Side-chain substitutions in a nanobody directed at a PqqA binding protein

The starting design was a nanobody (VHH) that could not be placed with confidence on its target, the PqqA binding protein of Alphaproteobacteria. All structures and binding outcomes described here were computational estimates, and none was measured.

Target sequence: MTAIAAVDTVPAFNRGFRLRHDPVRQAWVVLAPERLFLLDEPAVEILKLVDGVRSVPAIVDALAIRYDAPREAIAADVEAMLRDLADKGAIRL

Starting nanobody: QLQLVESGGGLVQAGGSMRLSCAASRNIRTWSVGWHRQAPGKQRELVAKILLAFPSYADSVKGRFTISRDNTKNTVYLQMNSLKVEDTAVYYCAAERSFDDEVYWGQGTQVTVSS

Residues were numbered sequentially along each chain, without an antibody numbering scheme. Each variant was made from, and compared with, the working design, meaning the best sequence up to that point.

1. Ser98Gln, in the binder's CDR3, strengthened predicted binding and was carried forward. The nanobody now took up a defined pose, with the backbone of Gln98 hydrogen bonded to target Lys88. Serine could also make a backbone bond, so the benefit may have come from the longer side chain settling the loop against the target.

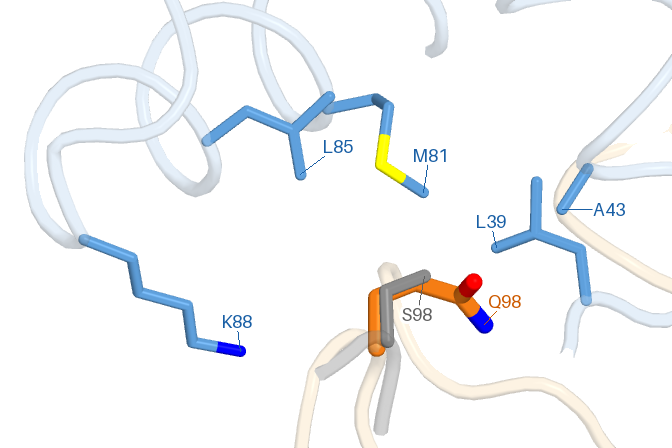
Ser98Gln, with the old side chain in gray, the new one in orange, and target Leu39, Ala43, Met81, Leu85 and Lys88 in blue. Each close-up shows one of several predicted models, with close polar atoms joined by dashes; the text counts only contacts that most of the models share.

2. Ser32Lys in CDR1 and Leu51Ile in CDR2 together made predicted binding much weaker. Binder Ser32 had hydrogen bonded to target Asp40, while Leu51 had rested on the target's helical residues Pro42, Ala43, Ile46 and Met81. The variant had no reliable pose, and the effect of a long lysine could not be separated from that of a differently branched isoleucine.

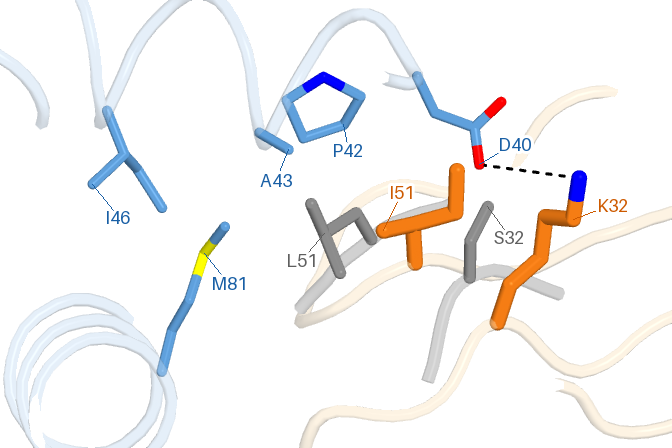
Ser32Lys and Leu51Ile beside target Asp40, Pro42, Ala43, Ile46 and Met81.

3. With Arg29Asp in CDR1, predicted binding was weaker. Arg29 had formed a salt bridge with target Asp77, and after the substitution the nanobody could no longer be placed confidently. Reversing the charge probably turned an attraction into a repulsion.

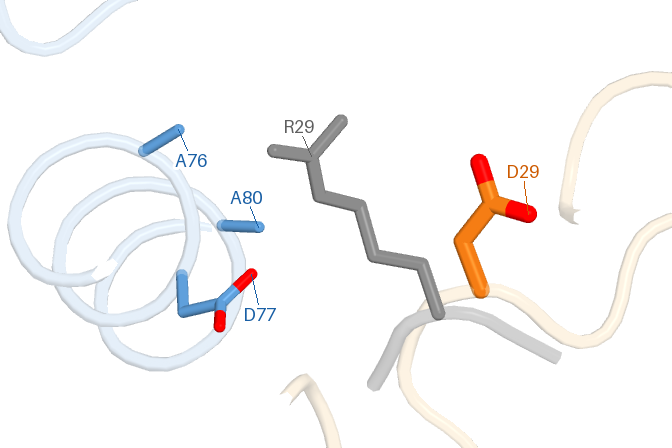
Arg29Asp with target Ala76, Asp77 and Ala80.

4. The CDR2 substitution Phe54Asn weakened predicted binding. The phenyl ring had lain against target Ile46, Leu63 and Tyr67, whereas the small, polar asparagine met only Pro42, and binder Leu51 lost touch with target Ala43. New hydrogen bonds from binder Thr30 to target Asp84, and from binder Gln98 to the backbone of target Asp40, apparently did not repay the lost hydrophobic packing.

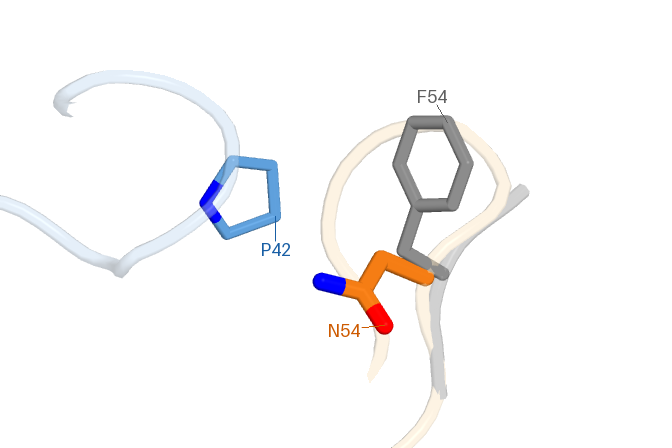
Phe54Asn near target Pro42, with the old binder laid onto the new pose.

5. Phe99Met in CDR3 gave stronger predicted binding and entered the working design. Both side chains occupied the same hydrophobic pocket, formed by target Phe17, Val30, Phe37, Leu85 and Ala90. Elsewhere, binder Thr30 gained contact with target Asp84, and binder Gln98 settled against target Asp40 and hydrogen bonded to its backbone. The flexible methionine may have filled the pocket while letting its neighbors sit better.

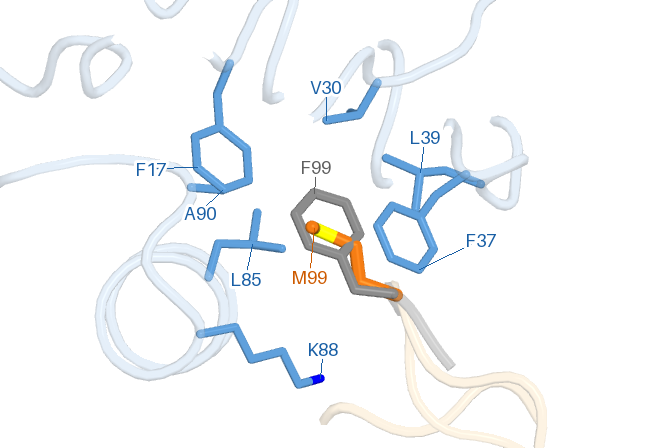
Phe99Met among target Phe17, Val30, Phe37, Leu39, Leu85, Lys88 and Ala90.

6. When Leu51Ile was paired with Leu52Asn in CDR2, predicted binding became much weaker. Leu51 had touched target Asp40, Pro42, Ala43 and Met81, and Leu52 had covered target Asp77 and Met81. No dependable pose remained, perhaps because the nonpolar cover over Met81 was disturbed. Both variants containing Leu51Ile had fared badly, but neither isolated it.

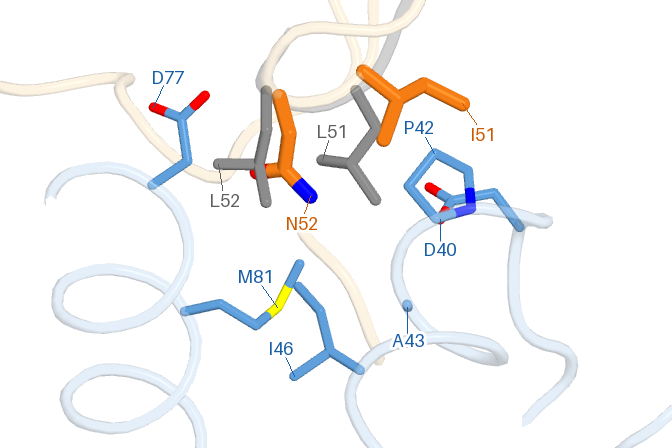
Leu51Ile and Leu52Asn with target Asp40, Pro42, Ala43, Ile46, Asp77 and Met81.

7. Thr30Val in CDR1 and Met99Leu in CDR3 together made predicted binding stronger, and both were kept. Valine retained threonine's contacts with target Ala80, Met81 and Asp84, presenting a methyl group in place of a hydroxyl. Leu99 still met target Val30, Phe37 and Leu85 but fell short of Phe17 and Ala90. A more hydrophobic residue against the helix was thus a plausible source of the gain, although this pair could not establish it.

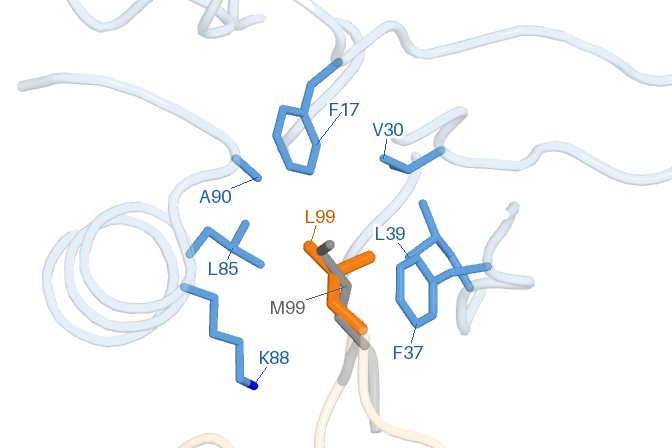
Met99Leu among target Phe17, Val30, Phe37, Leu39, Leu85, Lys88 and Ala90.

8. The CDR3 pair Arg97Glu and Leu99Met strengthened predicted binding and was carried forward. Arg97 had placed a positive charge near target Lys88, whereas glutamate formed a salt bridge with it, at the price of lying near the target's acidic Asp84. Met99 regained target Phe17 and Ala90 and also reached Leu39. Better charge pairing and a fuller pocket could each have contributed.

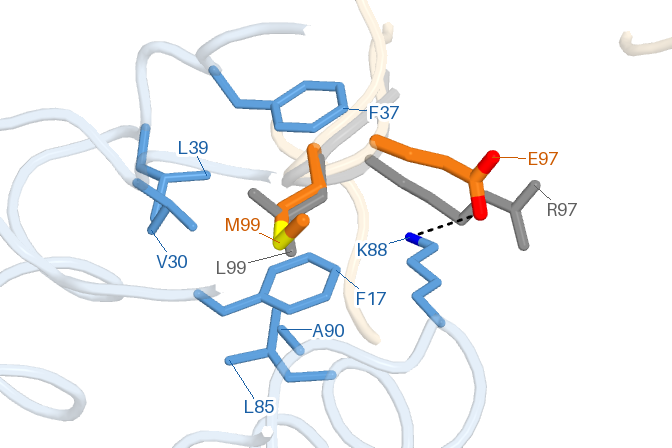
Arg97Glu and Leu99Met with target Phe17, Val30, Phe37, Leu39, Leu85, Lys88 and Ala90.

9. Combining Leu52Asp with Gln98Gly left predicted binding far weaker, and the pose became uncertain. Leu52 had rested on target Asp77 and Met81, where a carboxylate would probably be unwelcome. Gln98 had packed against target Leu39, Asp40, Ala43 and Met81 and bonded to the Asp40 backbone. Glycine removed that side chain and may have loosened the loop, so either substitution could have been costly.

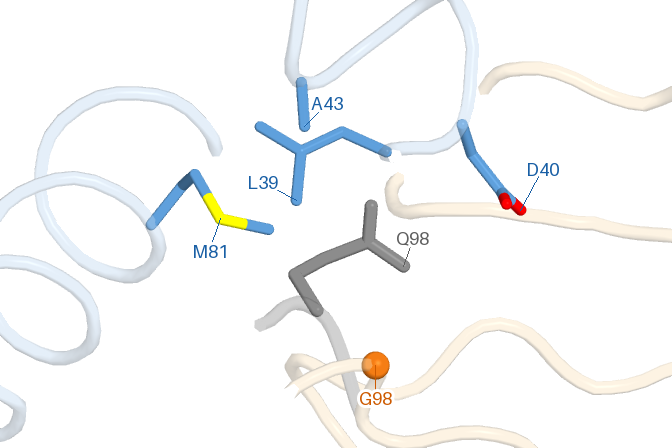
Gln98Gly near target Leu39, Asp40, Ala43 and Met81, with the variant laid onto the earlier design's pose.

10. Val30Thr with Gln98Leu produced much weaker predicted binding. Binder Thr30 touched only target Ala80, giving up Met81 and Asp84. Leu98 kept its contact with target Met81 and its backbone bond to Lys88, but lost Leu39, Asp40 and Ala43. Binder Leu51 and Met99 also parted from target Met81 and Leu39, respectively, suggesting a general loosening.

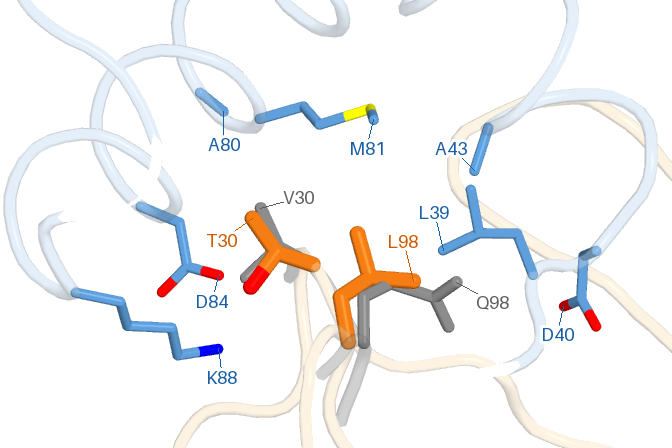
Val30Thr and Gln98Leu beside target Leu39, Asp40, Ala43, Ala80, Met81, Asp84 and Lys88.

11. For Leu52Tyr in CDR2 with Asp101Glu in CDR3, predicted binding was weaker. Tyrosine added contacts with target Pro42, Ala43 and Ile46, but binder Val30, Leu51 and Gln98 all lost target Met81, as though the ring had crowded them out. Asp101 had formed a salt bridge with Arg35 on a target strand, while the longer glutamate only grazed Arg35 and Leu36. Either loss might have accounted for the result.

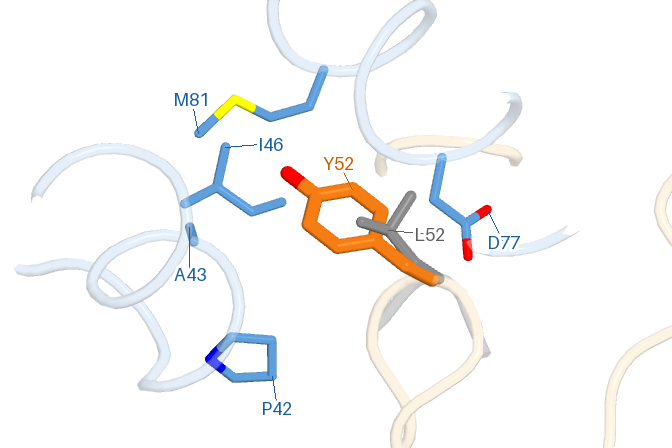
Leu52Tyr with target Pro42, Ala43, Ile46, Asp77 and Met81.

12. A variant carrying Ser32Tyr and Phe54Val was predicted to bind more weakly. Tyr32 lay against target Asp40 and bonded to its backbone, replacing serine's hydrogen bond to that residue. Val54 kept phenylalanine's partners, by now target Pro42 and Tyr67. These local contacts explained little, although binder Val30 lost target Met81 and binder Leu51 lost target Asp40.

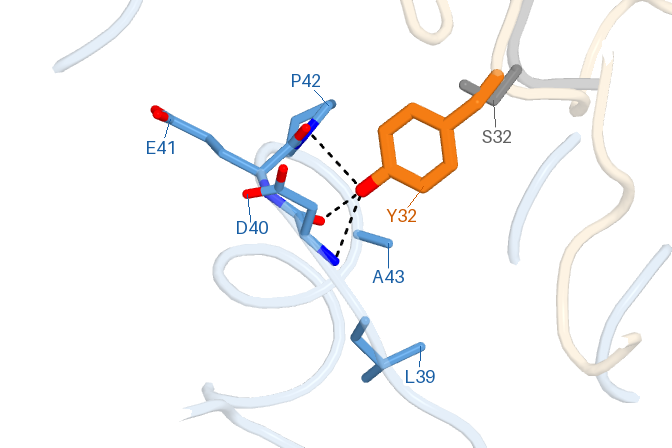
Ser32Tyr beside target Leu39, Asp40, Glu41, Pro42 and Ala43.

13. Lys49His in CDR2 led to weaker predicted binding. Lysine's salt bridge with target Asp40 gave way to simple contact, as expected of a shorter, mostly uncharged side chain. Binder Met99 gained target Lys88, but binder Val30 and Leu51 again slipped from target Met81 and Asp40, respectively. The missing charge pair was the likeliest cause.

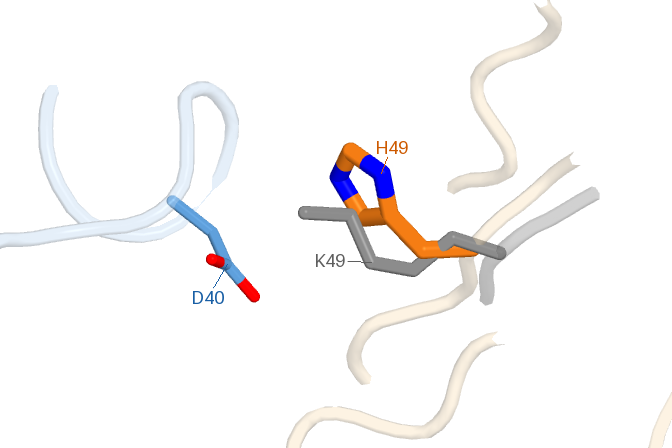
Lys49His next to target Asp40.

14. On its own, Gln98Leu weakened predicted binding. Leucine touched target Met81 and Leu85 and kept its backbone bond to Lys88, but had no side-chain amide to offer the Asp40 backbone and lost Leu39 and Ala43. Neighboring contacts shifted in both directions. The decline was smaller than in variant 10, which implied that Val30Thr had added to the damage there and that valine suited binder position 30 better.

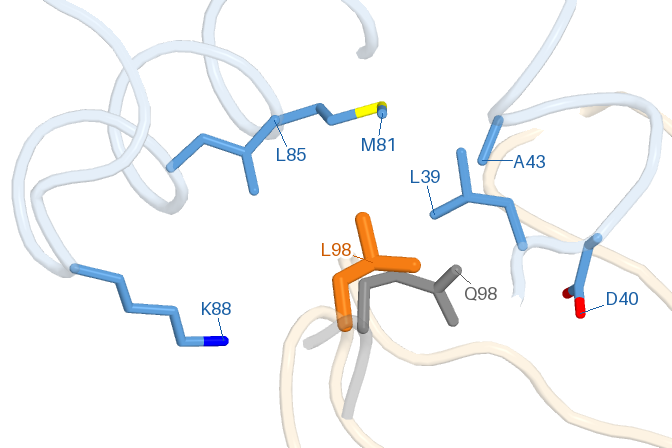
Gln98Leu among target Leu39, Asp40, Ala43, Met81, Leu85 and Lys88.

15. With Leu52Phe and Met99Phe, predicted binding was far weaker. Phe52 additionally reached target Ile46, while Phe99 stayed in the pocket but missed target Phe17. Binder Val30 and Leu51 lost target Met81, and binder Gln98 no longer packed against target Asp40. The rigid rings may have hindered close seating, in keeping with variants 5 and 11, though their separate shares were unresolved.

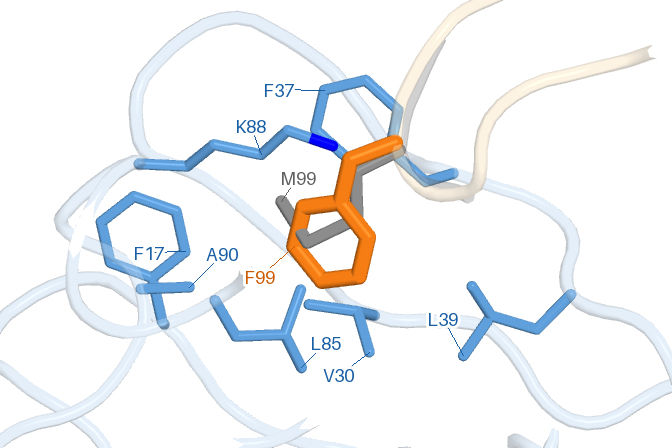
Met99Phe among target Phe17, Val30, Phe37, Leu39, Leu85, Lys88 and Ala90.

16. Leu51Arg in CDR2 made predicted binding much weaker. Arginine formed a salt bridge with target Asp40 and still touched Pro42, but gave up Ala43 and Met81. The hydrogen bonds from binder Ser32 and Gln98 to target Asp40 also disappeared. The new charge pair seemed to come at the expense of both hydrophobic packing and an existing polar network.

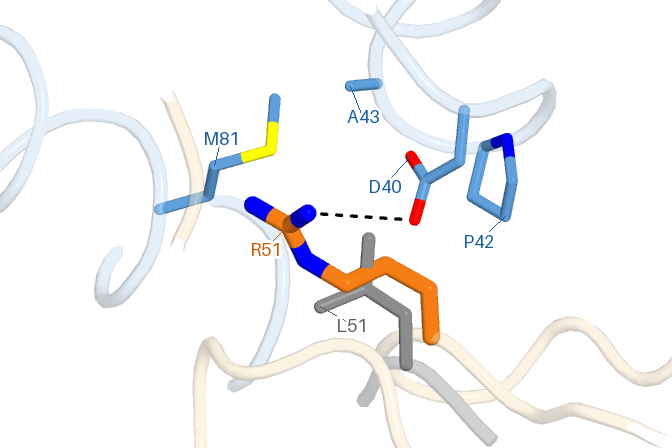
Leu51Arg with target Asp40, Pro42, Ala43 and Met81.

The best design overall was variant 8, which differed from the start by Thr30Val, Arg97Glu, Ser98Gln and Phe99Met. Its interface was modelled with confidence, and its predicted binding was far stronger than that of the starting nanobody.

Final nanobody: QLQLVESGGGLVQAGGSMRLSCAASRNIRVWSVGWHRQAPGKQRELVAKILLAFPSYADSVKGRFTISRDNTKNTVYLQMNSLKVEDTAVYYCAAEEQMDDEVYWGQGTQVTVSS

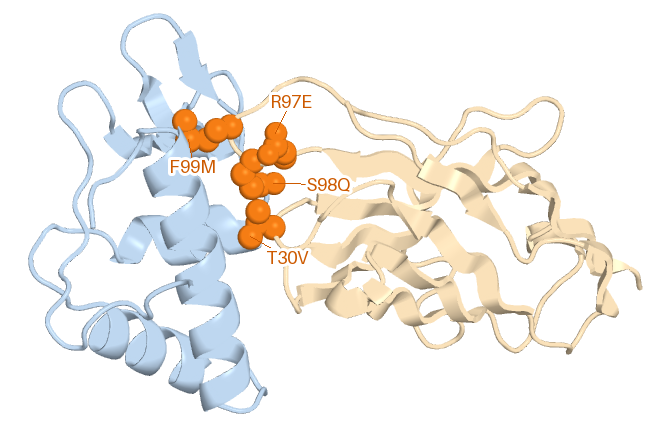
The whole final complex, with the target in pale blue, the binder in pale orange and the side chains that differ from the start as orange spheres.

Taken together, the predictions favored a hydrophobic center built from side chains of moderate size. Binder position 99 was best served by a flexible methionine reaching into the pocket of target Phe17, Val30, Phe37, Leu39, Leu85 and Ala90. Binder Val30, Leu51, Leu52 and Gln98 gathered around target Met81, while Phe54 supplied a large nonpolar surface against target Pro42 and Tyr67.

Around that center, the predictions favored closely matched polar partners. Target Asp40 took a salt bridge from binder Lys49, a hydrogen bond from the small Ser32 and another, to its backbone, from Gln98. A positive residue at binder position 29 paired with target Asp77, and the binder's acidic Glu97 and Asp101 paired with target Lys88 and Arg35, respectively.

The models disfavored reversing the charge at binder position 29, removing it at 49, introducing arginine at 51, placing a small polar residue at 54 and losing the amide at 98. Aromatic residues at 52 and 99 and polar ones at 52 also accompanied weaker predicted binding, although position 52 was never changed alone. An added contact or salt bridge was generally not favored when it displaced neighboring binder residues from target Met81 or Asp40.